# Substitutions in a nanobody against interleukin-18-binding protein

The target is interleukin-18-binding protein from Chordopoxvirinae.

Target sequence: MRILFLIAFMYGCVHPYVNADEIKCPNLNIVTSSGEFRCTGCVKFMPNFSYMYWLAKDMRSDEDAKFIEHLGEGIKEDETVSTIDGRIVTLQKVLHVTDTNKFDNYRFTCVLTTIDGVSKKNIWLK

Starting nanobody, numbered sequentially along the chain: EVQLVESGGGVVQPGGSLRLSCAASGFTFSTSIMYWYRQAAGIERELIASIAPDGKTKYVDSVKGRFTISRDNSENTMYLQMNSLRAEDTGLYYCAARSGKNDVFYFYWGQGTLVTVSS

Structure prediction before any mutation:
Amino acid sequence: MRILFLIAFMYGCVHPYVNADEIKCPNLNIVTSSGEFRCTGCVKFMPNFSYMYWLAKDMRSDEDAKFIEHLGEGIKEDETVSTIDGRIVTLQKVLHVTDTNKFDNYRFTCVLTTIDGVSKKNIWLK
Amino acid sequence: EVQLVESGGGVVQPGGSLRLSCAASGFTFSTSIMYWYRQAAGIERELIASIAPDGKTKYVDSVKGRFTISRDNSENTMYLQMNSLRAEDTGLYYCAARSGKNDVFYFYWGQGTLVTVSS
């Protein structure tokens, strides 16, 4: 019989992010240009363990959002580009929507997953 | 109900090898980021490796080159191959997952499997 001494880690609330650090990461930002959505995010704690990706949801469907690679033709996600500056990593990930008729009722979400949690930002074609 | 069940822990001599498994159920494994953590006695749990849905892996320096994380999406199972084990690798090894459902992202923990490296 093993007693669960997972008290501190059951919720994974990571304290090191709070207040101790003067460096602040701004919220996710999306810049739009002609069928292209460029998401930019930043990570300061354990940046090697962060992942950035796009999701897309058909707003006329009850299905959950899908990864871009599961949507077939007319949409493409680039590889994540990272820039390391000391303890801060800036991440960029571009979504290309080339078939705007096919995806006209979709919501797109940029997601940044870090050890501290998940940040996300939604955007639409219109 | 989400379950993460680790197995493969045990006692091994320094320089030896072990392979840990994490069997997952109750969430969509193939789109989840999977993690291994470990906890030595008297120390906070530390992240040691992660693997994304597309198979990209990341490691802390202390295990790089010795440990290999992998996943089999068809079996809903993640693995940790541990080679060249050292005494400081002794601890409780936890599987963890970050998974999304209905625009909400959850973090799930396993119960851990004990690895003891001793001569």

All structures and binding effects here are computed predictions, not measurements.

## N102->G

Where does N102->G land relative to the starting design? Far below it in predicted binding. The binder's N102, in CDR3, only grazes target D64, yet the glycine mutant has no reliable pose. So slight a contact does not explain the loss.

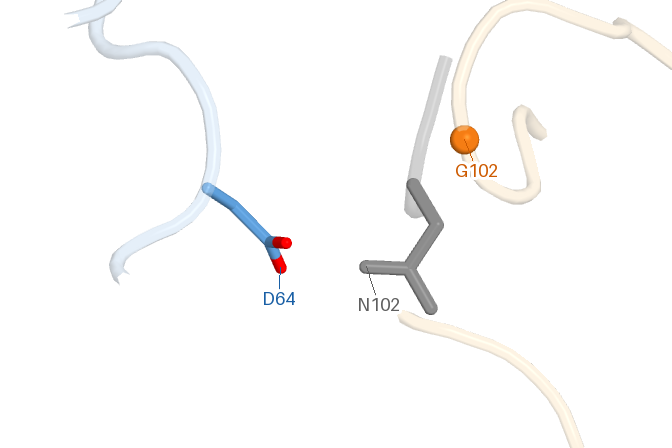
N102->G beside target D64, with the old side chain gray, the new one orange and target residues blue. Dashes in these pictures mark polar contacts in a single prediction; the discussion ignores those that don't recur across predictions.

## T31->R/K58->N

Is T31->R/K58->N predicted to bind better or worse than the start? Better, and both substitutions carry forward. In CDR1, R31 keeps threonine's contact with target F67 and adds a hydrogen bond to the target's A65 backbone. In CDR2, N58 still engages target N48 and F49, but trades a hydrogen bond to the target's S50 backbone for one to Y51. Binder R98 loses its bond to the target's T114 backbone. Neither substitution can be credited alone.

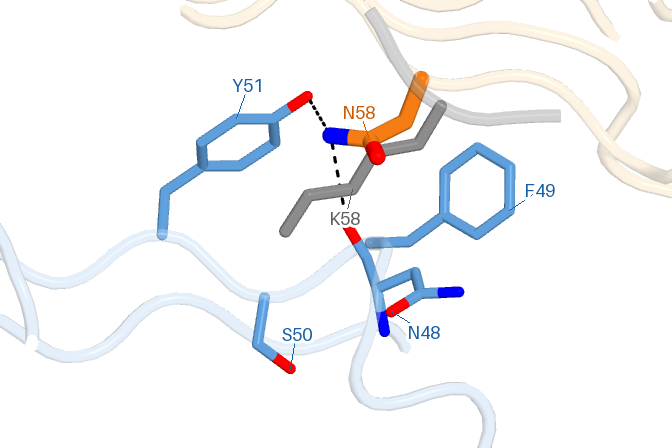
K58->N among target N48, F49, S50 and Y51.

## R98->T/N102->K

Does R98->T/N102->K cost anything? Yes, a great deal of predicted binding. In the best design so far, CDR3's R98 rests against target G117 and V118, while the binder's N102 backbone hydrogen-bonds to target D64. The mutant cannot be placed with confidence, and either substitution could be responsible.

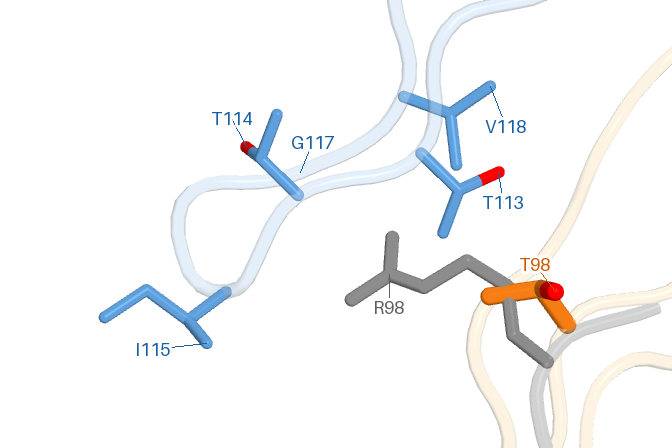
R98->T near target T113, G117 and V118.

## N58->I

With N58->I, does predicted binding go down? Yes, it drops. Isoleucine lies against target N48, F49 and Y51, but cannot make asparagine's hydrogen bonds to the N48 backbone and Y51. Nonpolar contact alone seems a poor replacement here.

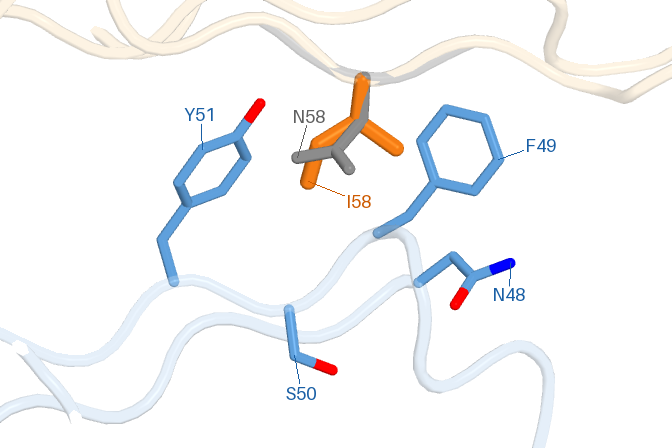
N58->I near target N48, F49 and Y51, with the earlier binder overlaid on the new pose.

## N102->H

Would one expect N102->H to weaken binding? Yes, much weaker binding is expected. No dependable pose emerges. Binder N102 bonds to target D64 through its backbone, which histidine also has. Since glycine fares badly too, asparagine may help shape CDR3.

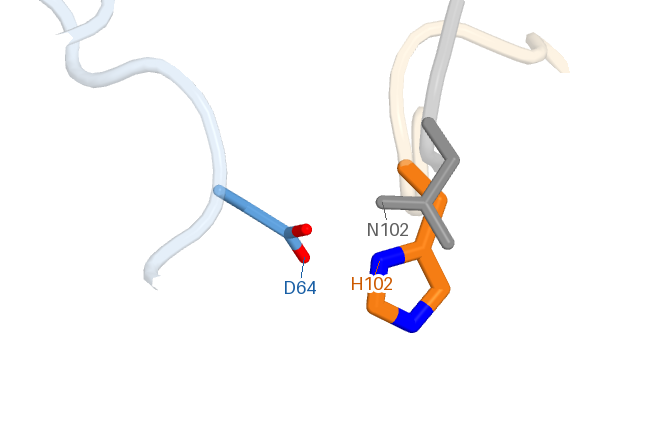
N102->H beside target D64.

## N58->D/F105->T

Where does N58->D/F105->T stand against the best design so far? Far below it in modelled binding. Its placement is uncertain. Aspartate cannot donate hydrogen bonds as asparagine can near target N48 and Y51, and threonine in CDR3 probably covers target V111 and V118 less well than phenylalanine. Either could matter.

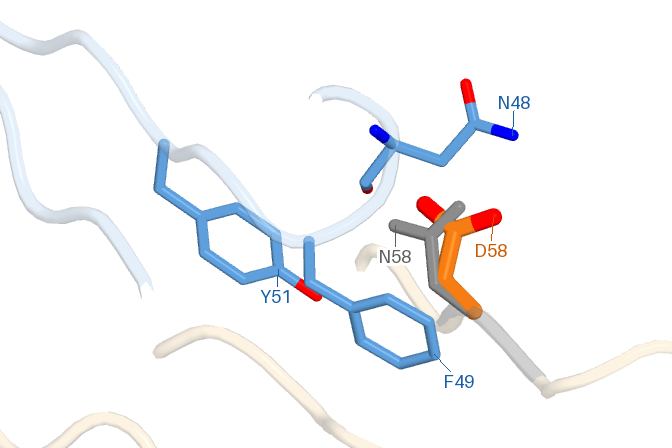
N58->D, overlaid on the earlier pose, near target N48, F49 and Y51.

## R31->L

Should the R31->L mutant bind better or worse? Worse, by prediction. Leucine keeps the contact with target F67 but loses the hydrogen bond to the target's A65 backbone, and binder N102 loses its bond to target D64. Arginine's polar tip appears useful beside this loop.

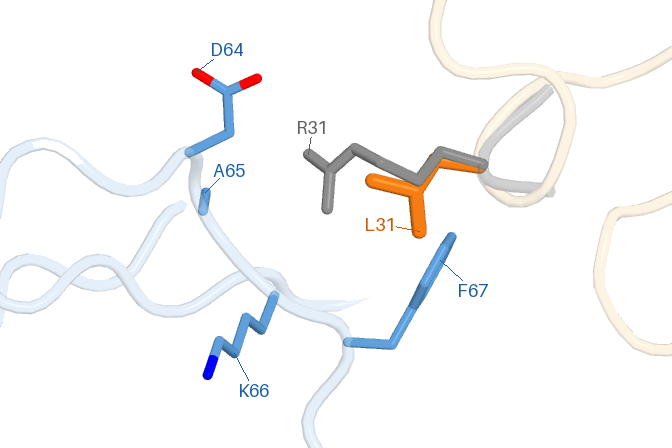
R31->L beside target D64, A65 and F67.

## K56->W

Is there a price for K56->W? No, predicted binding holds about level. CDR2's K56, salt-bridged to target E79 at the start, now only brushes target Y51. Tryptophan settles against that ring without evident benefit, and lysine stays.

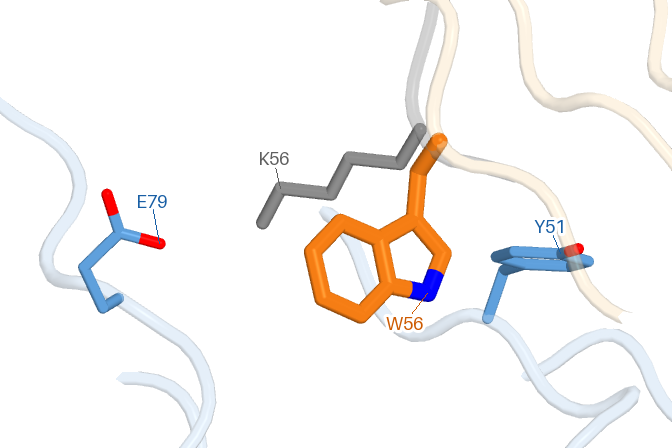
K56->W with target Y51 and E79.

## R31->T/R98->W

If R31->T/R98->W goes in, does computed binding fall? Yes, steeply. No trustworthy pose results. Reverting binder position 31 removes the arginine that reaches target A65, while rigid tryptophan may fit poorly where binder R98 meets target G117 and V118. Their shares of the loss are unknown.

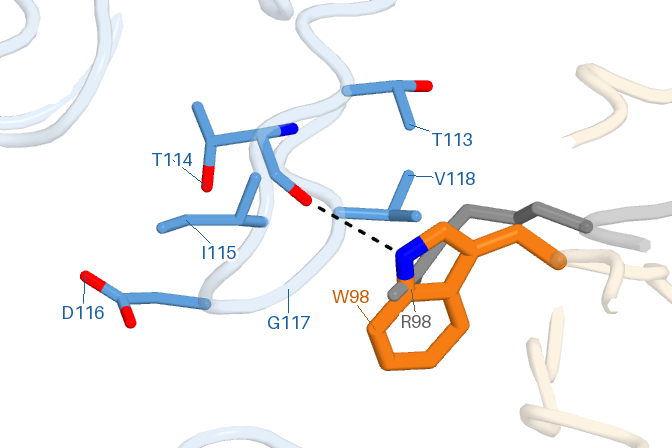
R98->W near target T113, G117 and V118.

## S50->G/D103->R

Would one anticipate weaker binding from S50->G/D103->R? Yes, a large loss is predicted. The mutant's pose is unresolved. Glycine removes the CDR2 side chain that touches target F49 and hydrogen-bonds to target Y51. Arginine reverses the CDR3 charge paired with target R107, plausibly causing repulsion. Neither effect is isolated.

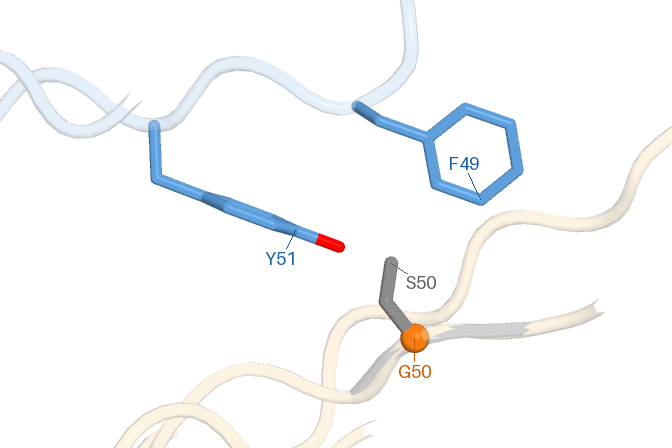
Binder S50->G, overlaid on the earlier pose, with target F49 and Y51.

## I33->K

Where does I33->K land? Far below the best design so far in predicted binding. CDR1's I33 nestles against target Y51 and T113, whereas the lysine mutant finds no convincing pose. This patch probably resists burying a charge.

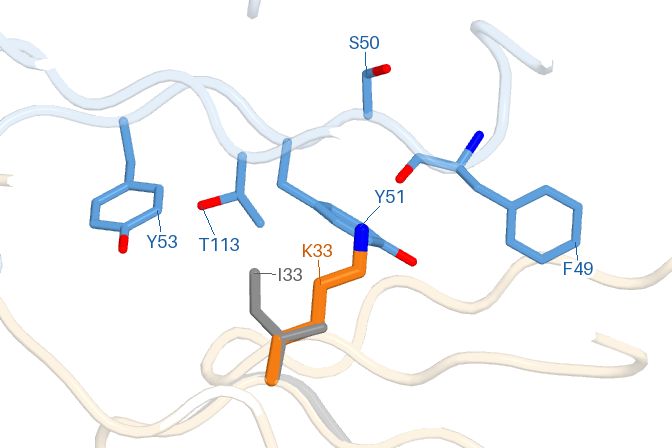
I33->K, overlaid on the earlier pose, near target Y51, Y53 and T113.

## I51->N/N58->L

Is I51->N/N58->L a better or worse prospect? Much worse in modelled binding. No pose is well supported. Leucine, like isoleucine, lacks the amide that N58 offers target N48 and Y51. The binder's I51 hardly meets the target, so any effect there may come through the nanobody's own fold.

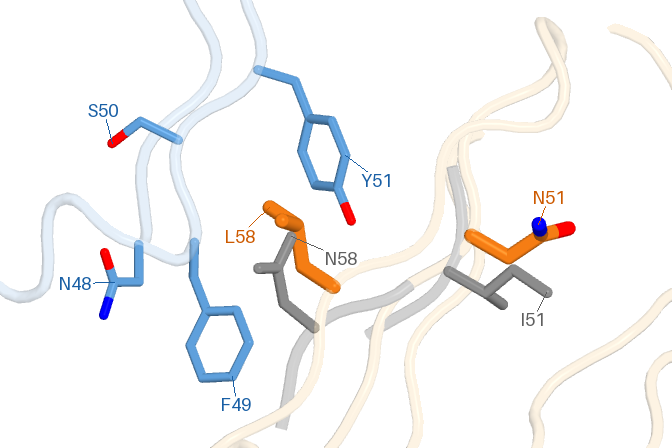
I51->N/N58->L near target N48, F49 and Y51.

## R98->L/F105->L

Does R98->L/F105->L sacrifice any binding? Yes, the predicted loss is large. Binder R98 and F105 together cover target V111, G117 and V118, and the mutant cannot be positioned reliably. Leucines may be too small for this strand surface, though the substitutions are not separated.

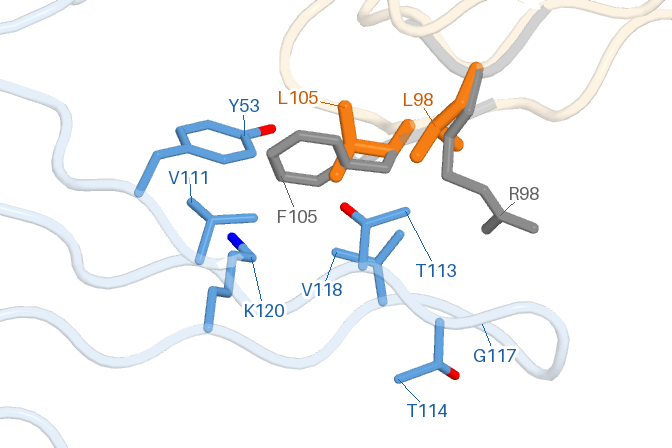
R98->L/F105->L, overlaid on the earlier pose, near target V111, G117 and V118.

## G100->F

Does introducing G100->F lower predicted binding? No, it rises sharply, and this mutant becomes the best design so far. CDR3's G100 scarcely reaches target D64, while phenylalanine presses against target L55 and F67, probably filling an unused hydrophobic site. Binder R31 exchanges its bond to target A65 for a salt bridge with D64, and binder N58 loses its bond to target Y51.

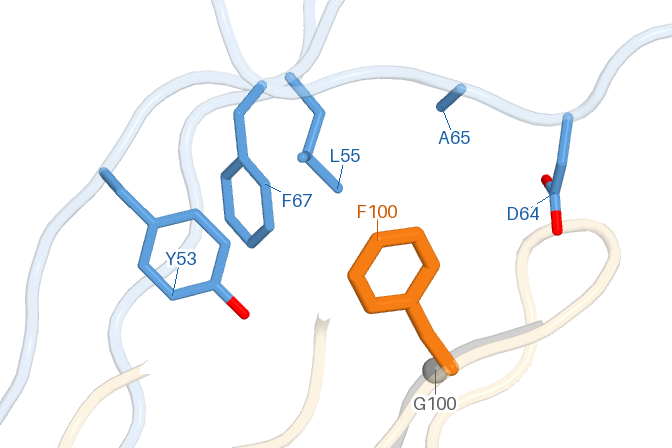
G100->F among target L55, D64 and F67.

## N58->S/F100->L

Should one expect N58->S/F100->L to bind less well? Yes, weaker binding is expected. Serine keeps the hydrogen bond to the target's N48 backbone, and binder Y59 adds a backbone bond to N48. Leucine, however, leaves target F67 and only skims L55. Binder R31 loses its salt bridge, and binder F105 its contact with target K120.

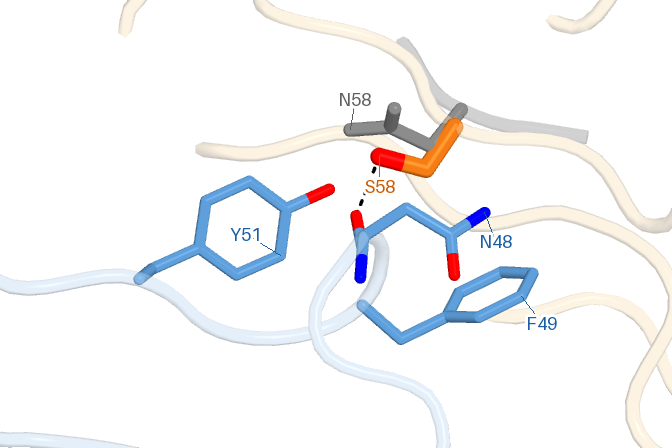
N58->S beside target N48, F49 and Y51.

## F100->L

Where does F100->L alone land against the best design so far? Far below it in computed binding. The close contacts with target L55, F67 and K120 are again reduced or lost, as is the D64 salt bridge, although hydrogen bonds to target A65 and Y51 return. The site seems to need the aromatic ring's reach. The double mutant's milder drop suggests that N58->S partly compensates when leucine is present.

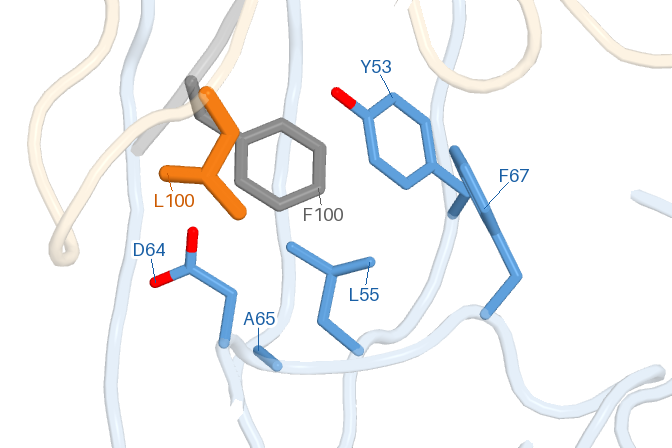
F100->L among target L55, D64, A65 and F67.

## I33->D

Would I33->D bind better or worse? Far worse, the prediction says. Aspartate hydrogen-bonds to target T113, and binder R98 regains its bond to target T114, but isoleucine's snug contact with target Y51 and T113 is gone. With either charge faring badly, nonpolar contact seems to be what matters.

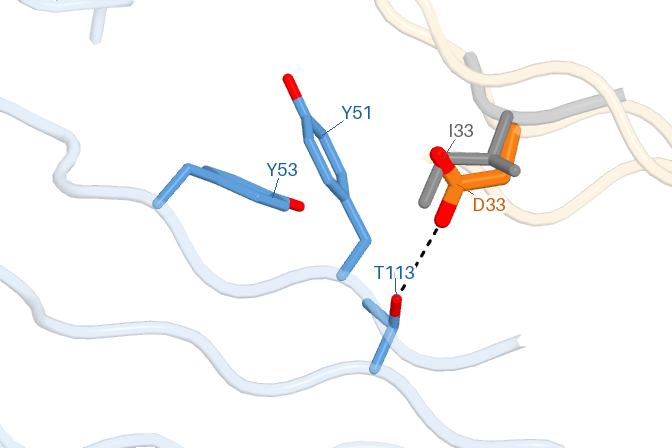
I33->D near target Y51, Y53 and T113.

## T31->R/K58->N/G100->F

The best design overall carries these substitutions. It has a confidently modelled interface and is predicted to bind far better than the start.

Final sequence: EVQLVESGGGVVQPGGSLRLSCAASGFTFSRSIMYWYRQAAGIERELIASIAPDGKTNYVDSVKGRFTISRDNSENTMYLQMNSLRAEDTGLYYCAARSFKNDVFYFYWGQGTLVTVSS

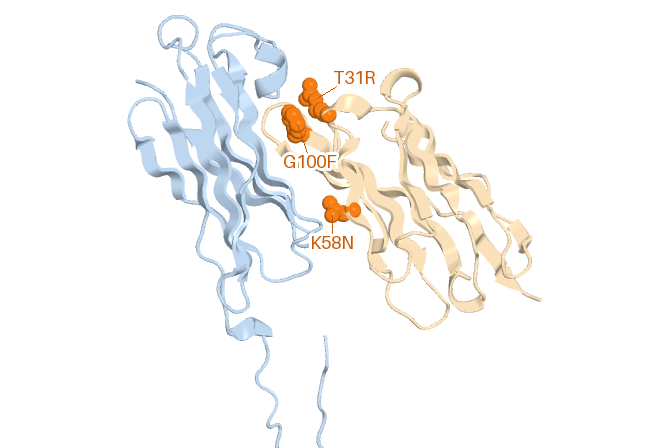
The final complex, with the target pale blue, the binder pale orange and the side chains of T31->R/K58->N/G100->F as orange spheres.

## What this target wants from a binder

The predictions favor hydrophobic contacts bordered by polar ones. The clearest preferences are phenylalanine at binder position 100, against target L55 and F67, and isoleucine at binder position 33, against target Y51 and T113. Around them, the binder does best with arginine at 31 and asparagine at 102, both meeting target D64, and a small, neutral hydrogen-bonding residue at 58 for the target's N48 backbone.

Binder S50, R98, D103 and F105 also look worth keeping, though each is changed only in a double mutant. Binder position 56 tolerates tryptophan. The predictions argue against a charge at 33, leucine at 31 or 100, a purely nonpolar side chain at 58, and glycine or histidine at 102.